The target is a DUF3263 domain-containing protein from Mycobacteriaceae, or possibly one domain of it. The site combines an extended stretch near the N-terminus with a helix face and the loop that follows it. The binder is a nanobody, numbered sequentially rather than by an antibody scheme. All structures and binding outcomes here are computed predictions, not measurements.

Target sequence: MLLQERETTMHLDWYDRGILTFVLGCATGAEPSNDASLAQFGITTPRVMRRFDAVLDAVRSHQFPLDDADLTLVHQAVDYRDHMPRTG

Starting nanobody: QVKLQQSGGGLVQPGGSLRLSCAASESVISNSIVGWYRQAPGNQRELVATILSAGIKLYADSVKGRFTISRDNAKNTVYLQMNNLEPGDTAVYYCNLKLPRSSGTTDSYWGQGTQVTVSS

Structure prediction before any mutation:
């Protein structure tokens, strides 16, 4: 079936926006404390960071046209991740 | 071949609610990108909500805060809860399932469509 699709700007759900903004609220090169992650989301920091990575990977893989606010947030989150040491 | 069976549409007054369902014939929802599209007469089809394989949800500006996409992997079904419906939501709604393959190609399947009519 030939489909004509309208270009539609999309928004992240409130939970995943919350994950990104929470992590970005930390000092450069730092992660949230376990206490802060538990207080905000009821999960540990490793699980917060796993969700943070999953959000960025999904958005980049599918290339949805995000609105300006979410696009800025994602760019900031990618920049934050690129500046974190991840080699073991 | 994956088949998608839609249900749940109908006629509703402004401010009302409907829940659309999209059931897949195979156990593929957890590995898929599922989207709800709508098309009004004379318009192009537009994406209104999508849920990615990781459970990340995205919404179009026009439905943000009123529509909620969800899935039940055990039932192989994706839902669209539509609240505070407006006449501008009147359209045929289609679910779409995209199944990424390791080769980099993506298989795409469409439901049959269901009419939603919001009228006073």
């Amino acid at each position: 079936m030939l489909l004509q699709e309208r270009e539609t700007t999309m928004h992240l759900d409130w939970y995943d926006r919350g994950i990104l903004t929470f992590v970005l609220g930390c000092a450069t090169g730092a992660e949230p404390s376990n206490d802060a992650s538990l207080a905000q989301f009821g999960i540990t920091t490793p699980r917060v960071m796993r969700r943070f990575d999953a959000v960025l990977d999904a958005v980049r893989s599918h290339q949805f046209p995000l609105d300006d606010a979410d696009l800025t947030l994602v760019h900031q989150a990618v920049d934050y991740r690129d500046h974190m040491p991840r080699t073991g | 071949q994956v088949k998608l069976q839609q249900s749940g549409g109908g006629l509703v007054q402004p401010g009302g609610s409907l829940r659309l369902s999209c059931a897949a014939s195979e156990s593929v929802i957890s590995n898929s990108i599922v989207g709800w599209y709508r098309q009004a007469p004379g318009n192009q089809r537009e994406l209104v909500a999508t849920i990615l394989s990781a459970g990340i949800k995205l919404y179009a500006d026009s439905v943000k805060g009123r529509f909620t996409i969800s899935r039940d992997n055990a039932k192989n079904t994706v839902y669209l809860q539509m609240n505070n419906l407006e006449p501008g939501d009147t359209a045929v709604y289609y679910c779409n399932l995209k199944l990424p393959r390791s080769s980099g190609t993506t298989d795409s399947y469409w439901g049959q469509g269901t009419q939603v009519t919001v009228s006073s």

Initially, the binder's CDR2 runs alongside target Met10 to Asp13 and reaches target Ala54, Val55, Ala58, His62 and Phe64, with support from CDR1 and the framework. Each design modifies the incumbent, the best design so far. Substitutions always refer to the binder.

## Design 1: Y59I

Tyr59 in CDR2 hydrogen bonds through its backbone to target His11 and rests against target Asp13. With Y59I, predicted binding improves over the incumbent, and the substitution is carried forward.

Ile59 leaves Asp13 but keeps the backbone pairing and adds packing and hydrogen bonding with His11. Framework Asp61 gains a hydrogen bond to target Thr9, although it also nears the like-charged target Asp67. A closer fit along the target strand may explain the gain.

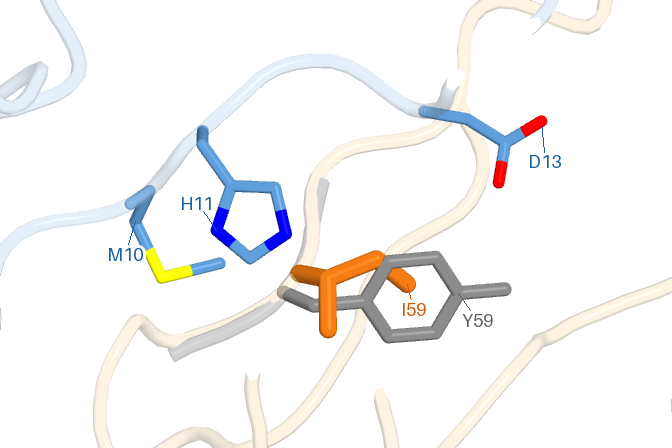
Y59I beside target Met10, His11 and Asp13, with the old side chain gray, the new one orange and target residues blue. In every panel, a dashed line is a polar contact in that particular model; the text counts only contacts that most of the models share.

## Design 2: I56L

Ile56 in CDR2 lies against the target helix at Arg51, Ala54, Val55 and Ala58. Carrying I56L, the binder is expected to attach much less firmly.

No reliable pose emerges. Leucine is just as hydrophobic but branches farther from the backbone, so it may cover the helix poorly with these neighbors.

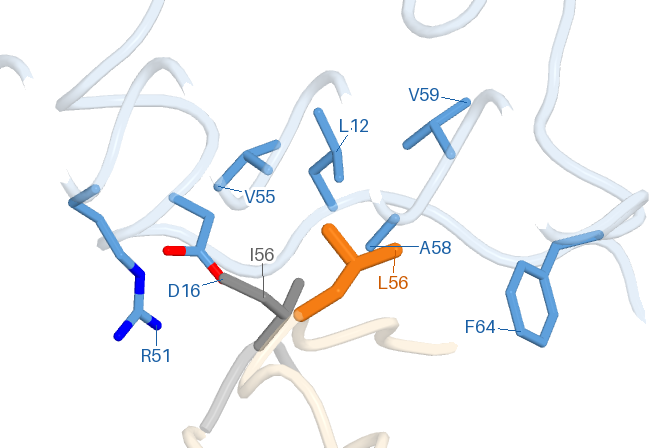
I56L near target Asp16, Arg51, Val55 and Ala58.

## Design 3: A54F, I56L, I59Y

Binder Ala54, in CDR2, only grazes target Arg51, while Ile56 covers the helix and Ile59 pairs with target His11. Modeling suggests that the binder gains affinity upon A54F, I56L and I59Y, and this design becomes the incumbent.

Phe54 now covers target Arg51, Ala54, Val55 and Ala58, and its backbone hydrogen bonds to Arg51. Leu56 sits against target Asp16 and Val55, and Tyr59 regains target Asp13. Binder Ile33 and Leu52 draw away from target His62. The phenyl ring plausibly takes over the former role of Ile56, making leucine acceptable, though the gain belongs to the combination.

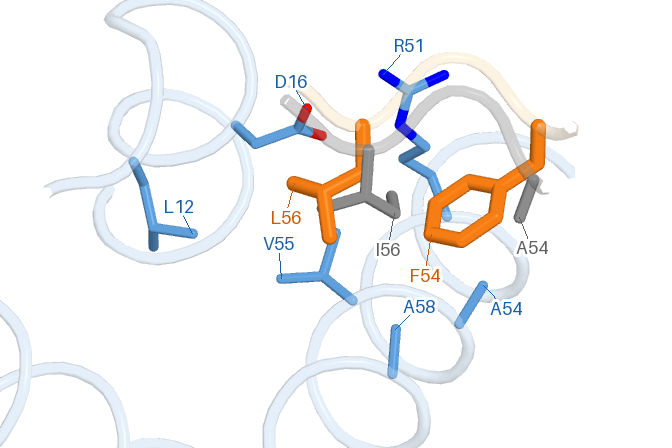
A54F and I56L near target Asp16, Arg51, Ala54, Val55 and Ala58.

## Design 4: I33N, K57T, L58T

Ile33 in CDR1 brushes target His62. In CDR2, Lys57 pairs backbones with target Asp13, and Leu58 contacts target His11, Leu12 and Phe64. Following I33N, K57T and L58T, the complex shows severely impaired predicted binding.

The binder's placement becomes uncertain. A small, polar threonine may underfill the hydrophobic space at position 58, but the other substitutions could contribute.

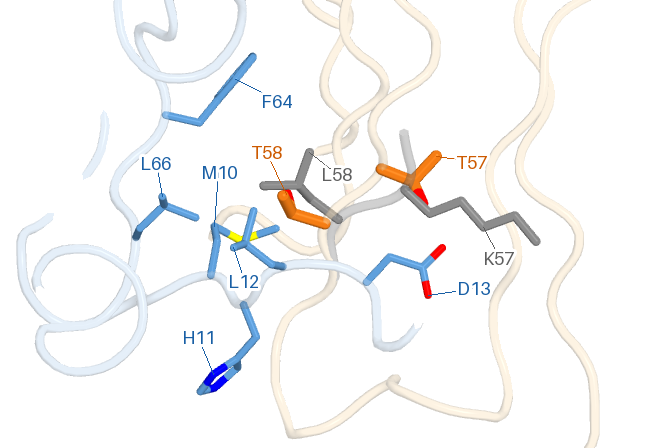
L58T and K57T near target His11, Leu12, Asp13 and Phe64.

## Design 5: L58W

Leu58 sits between the target strand, at His11 and Leu12, and target Phe64. L58W is predicted to strongly disfavor complex formation.

No dependable complex forms in the model. The rigid indole is probably too bulky for a space that accommodates leucine.

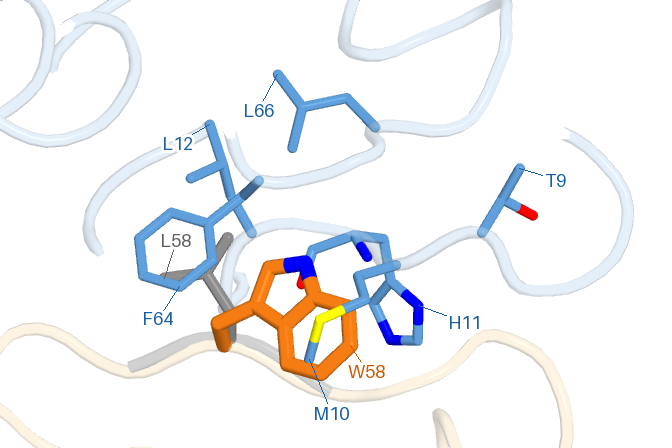
L58W, overlaid on the earlier pose, near target His11, Leu12 and Phe64.

## Design 6: F54G, K57A, L99I

Phe54 covers the target helix, Lys57 lies against target Asp13, and Leu99 in CDR3 makes no lasting contact. With F54G, K57A and L99I, predicted binding deteriorates sharply versus the incumbent.

The pose is unresolved. Removing both the ring and a positive charge near Asp13 could weaken separate parts of the interface.

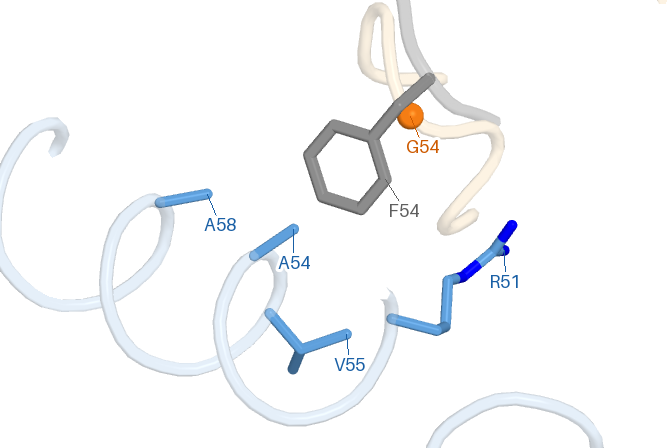
F54G, overlaid on the earlier pose, facing target Arg51, Ala54, Val55 and Ala58.

## Design 7: F54P, G55S, Y59F

Phe54 and Gly55 in CDR2 both hydrogen bond to target Arg51 through the backbone, and Tyr59 contacts target His11 and Asp13. Carrying F54P, G55S and Y59F, the binder is expected to attach far less firmly.

No clear binding mode remains. Proline restricts the backbone and serine lacks glycine's freedom, so either might distort the turn facing Arg51.

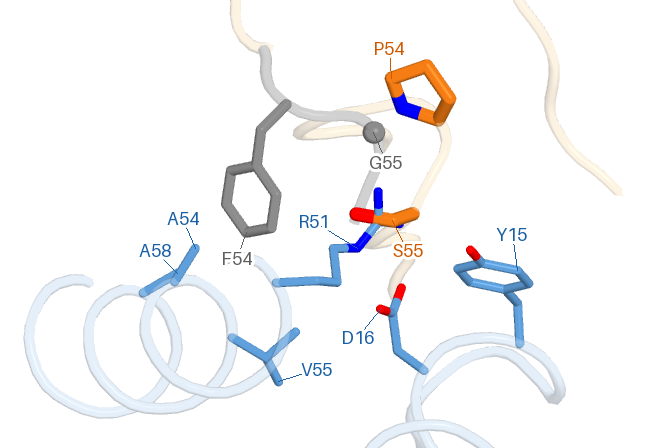
F54P and G55S, overlaid on the earlier pose, near target Asp16, Arg51 and Val55.

## Design 8: F54G, L56F, L58R

Phe54 lies on the target helix, Leu56 touches target Asp16 and Val55, and Leu58 meets target Leu12 and Phe64. Modeling suggests a large loss of affinity upon F54G, L56F and L58R.

The binder cannot be placed with confidence. A ring at position 56 apparently fails to compensate for stripping position 54 and putting a charge into hydrophobic surroundings at 58.

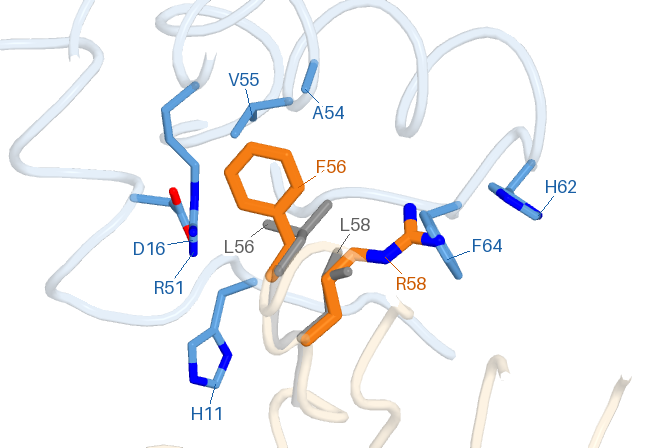
L58R and L56F, overlaid on the earlier pose, near target His11, Asp16, Val55 and Phe64.

## Design 9: L52M, F54Y, K57S

Leu52 in CDR2 rests on target Phe64, Phe54 on the helix and Lys57 on target Asp13. Following L52M, F54Y and K57S, predicted binding is greatly impaired.

The modeled arrangement is unreliable. Tyrosine's hydroxyl may suit the largely nonpolar helix face poorly, but methionine's flexibility or the lost lysine could also be responsible.

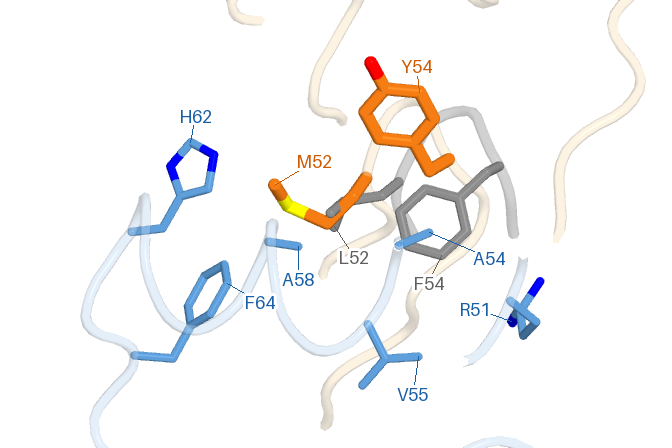
F54Y and L52M near target Arg51, Val55, Ala58 and Phe64.

## Design 10: F54G

Phe54 spans target Arg51, Ala54, Val55 and Ala58. On its own, F54G likely disfavors complex formation, and by a wide margin.

No trustworthy pose is found. The ring appears to be an anchor, since small alanines leave room on the helix for a broad side chain, although glycine may also loosen the loop. This substitution could suffice to explain designs 6 and 8.

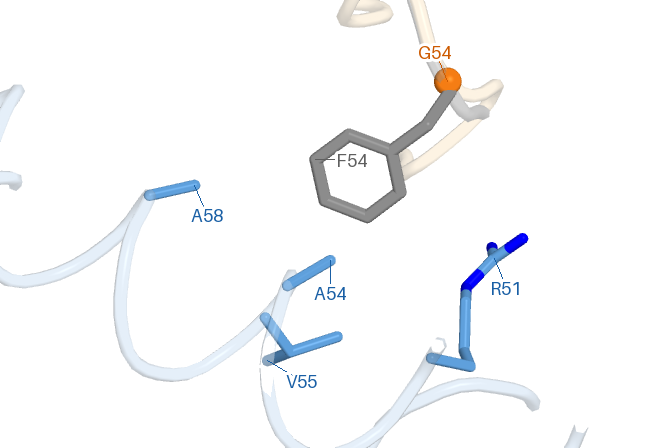
F54G, overlaid on the earlier pose, opposite target Arg51, Ala54, Val55 and Ala58.

## Design 11: G55R, L58Y, Y59F

Gly55 hydrogen bonds to target Arg51, Leu58 contacts target Leu12 and Phe64, and Tyr59 pairs with target His11. With G55R, L58Y and Y59F, predicted binding deteriorates markedly.

The new contacts cannot be assigned. Arginine could be repelled by Arg51, and tyrosine may crowd position 58, as tryptophan seems to.

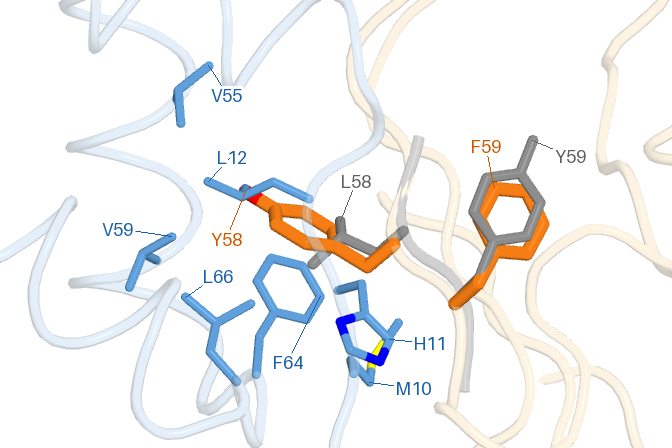
L58Y and Y59F near target Met10, His11, Leu12 and Phe64.

## Design 12: T50S, L58F, Y59F

Thr50 in CDR2 and Leu58 both touch target Phe64, while Tyr59 lies along target His11 and Asp13. Carrying T50S, L58F and Y59F, the binder is predicted to hold the target much less firmly.

Its orientation is poorly defined. Even a nonpolar ring may be the wrong shape at position 58, though losing the threonine methyl could also weaken packing on Phe64.

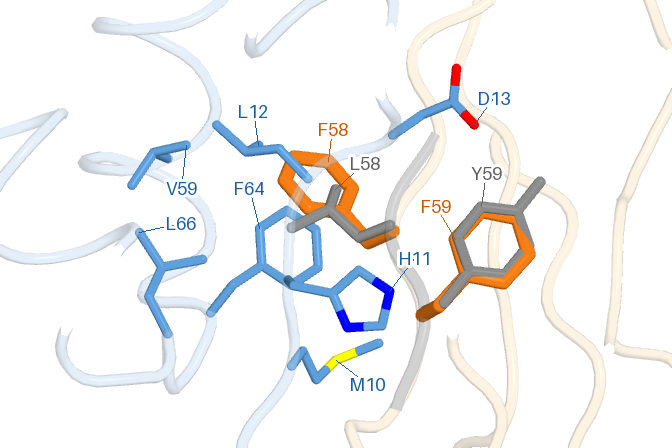
L58F and Y59F, overlaid on the earlier pose, near target His11, Leu12, Asp13 and Phe64.

## Design 13: T50S, L52E, L56P

Thr50 and Leu52 contact target Phe64, and Leu56 contacts target Asp16 and Val55. Modeling suggests that affinity falls steeply upon T50S, L52E and L56P.

The interface rearranges. Ser50 and Glu52 leave Phe64, the former skimming target His62 and the latter meeting target Ala58. Pro56 occupies the helix face, while Phe54 loses target Arg51, Val55 and Ala58. New contacts, including binder Leu47 on Phe64 and a Lys57 backbone hydrogen bond to Asp16, apparently cannot repay the lost hydrophobic packing.

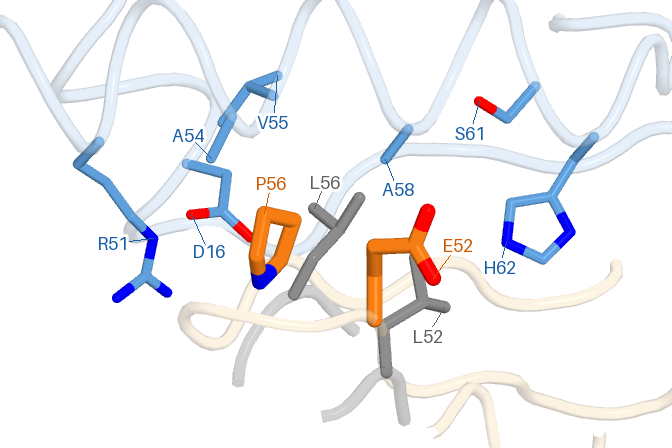
L56P and L52E near target Arg51, Val55, Ala58 and His62.

## Design 14: I33H, F54E, K57N

Ile33 lightly touches target His62, Phe54 covers the helix, and Lys57 adjoins target Asp13. Following I33H, F54E and K57N, the complex shows much weaker predicted binding.

No convincing pose results. Glutamate might in principle pair with target Arg51, but it is probably a poor cover for the neighboring valine and alanines.

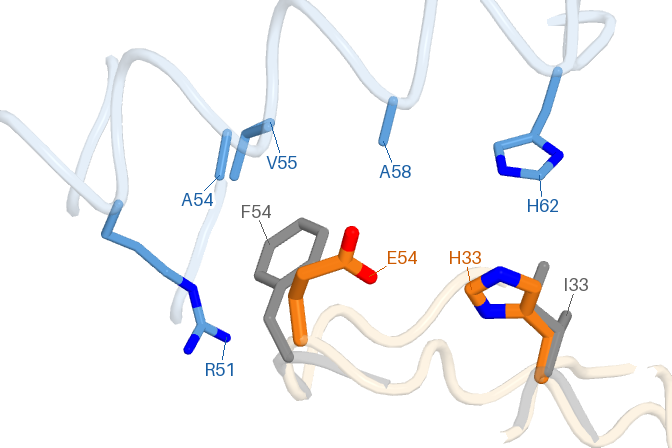
F54E and I33H, overlaid on the earlier pose, near target Arg51, Val55, Ala58 and His62.

## Design 15: F54M, K57R, Y59R

Phe54 packs against the helix, while Lys57 and Tyr59 pair with target Asp13 and His11, respectively. Together, F54M, K57R and Y59R are predicted to strongly disfavor complex formation.

The docking is uncertain, despite retained hydrophobicity at position 54 and positive charge at 57. Methionine may lack the flat surface needed, or the arginines may disturb the strand pairing.

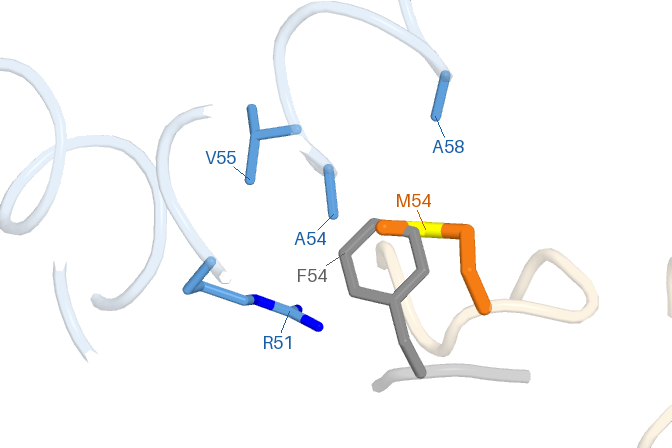
F54M beside target Arg51, Ala54, Val55 and Ala58.

## Design 16: I33T, F54Y, T106I

Ile33 is marginal to the interface at target His62, Phe54 lies on the helix, and Thr106 in CDR3 has no stable contact. With I33T, F54Y and T106I, predicted binding deteriorates greatly.

The model offers no settled pose. Tyrosine at 54, shared with design 9, is the main suspect because its companions here are peripheral, but it is not tested alone.

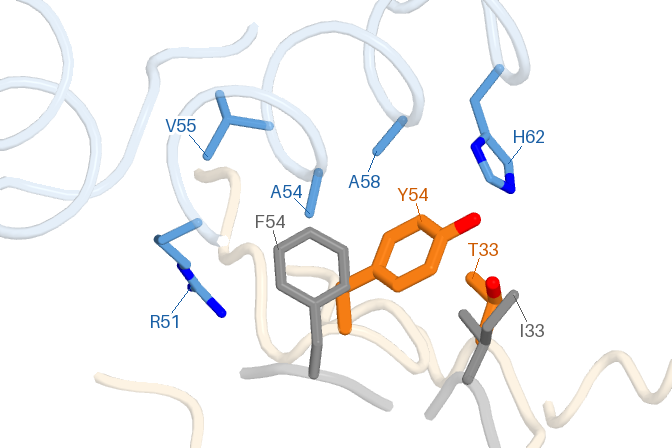
F54Y and I33T near target Arg51, Val55, Ala58 and His62.

## Design 17: G55D, K57Y, Y59K

Gly55, Lys57 and Tyr59 hydrogen bond through their backbones to target Arg51, Asp13 and His11, respectively. Carrying G55D, K57Y and Y59K, the binder is expected to attach far more weakly.

The complex is ill defined. Aspartate offers a charge complementary to Arg51, yet replacing glycine may strain the turn, and the strand substitutions cannot be excluded as causes.

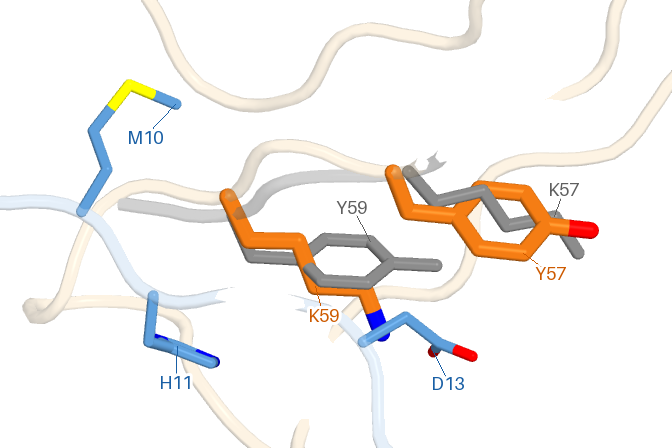
Y59K and K57Y, overlaid on the earlier pose, beside target Met10, His11 and Asp13.

## Design 18: Y59F

Tyr59 hydrogen bonds to target His11 and packs against it and target Asp13. Modeling suggests that the binder retains about the same affinity upon Y59F, and the incumbent stays.

Phe59 preserves these contacts, so the hydroxyl appears dispensable. The losses in designs 7, 11 and 12 therefore probably arise from their other substitutions.

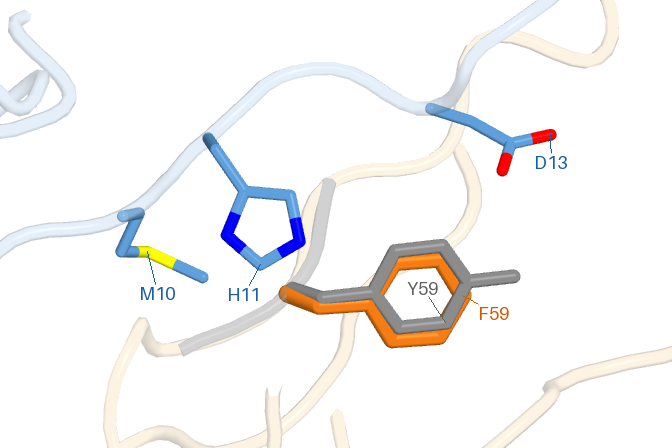
Y59F beside target Met10, His11 and Asp13.

## Overall result

Design 3 is the best, with a confidently modeled interface and far better predicted binding than the starting nanobody. Because Tyr59 is restored, it differs from the start only by A54F and I56L.

Its sequence: QVKLQQSGGGLVQPGGSLRLSCAASESVISNSIVGWYRQAPGNQRELVATILSFGLKLYADSVKGRFTISRDNAKNTVYLQMNNLEPGDTAVYYCNLKLPRSSGTTDSYWGQGTQVTVSS

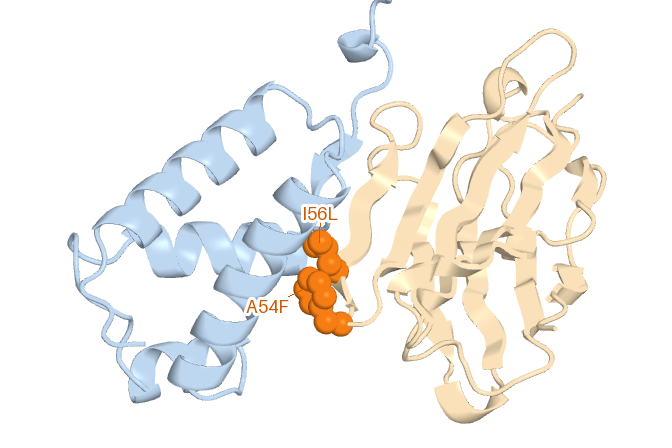
The whole final complex, with the target pale blue, the binder pale orange and side chains that differ from the start as orange spheres.

The predictions favor a CDR2 that pairs with the target strand while packing hydrophobic side chains against the helix and Phe64. On the helix, they favor phenylalanine at binder position 54, followed by glycine and leucine. Leu56 is supported only alongside Phe54. Near target Phe64, they favor leucine at 58, with Thr50 and Leu52 retained.

Along the strand, binder positions 57 and 59 supply backbone hydrogen bonds to target Asp13 and His11, backed by framework Asp61 at target Thr9 and His11. Position 59 accepts tyrosine or phenylalanine, and isoleucine in the starting background. Lysine at 57 suits the acidic Asp13, although its role is never isolated.

The clearest things to avoid are glycine at 54, tryptophan at 58, and leucine at 56 in the Ala54 and Ile59 background. On weaker evidence from combined substitutions, the predictions also disfavor other replacements of Phe54 or Leu58, any of the tested side chains at 55, and added charge facing the target's hydrophobic surfaces.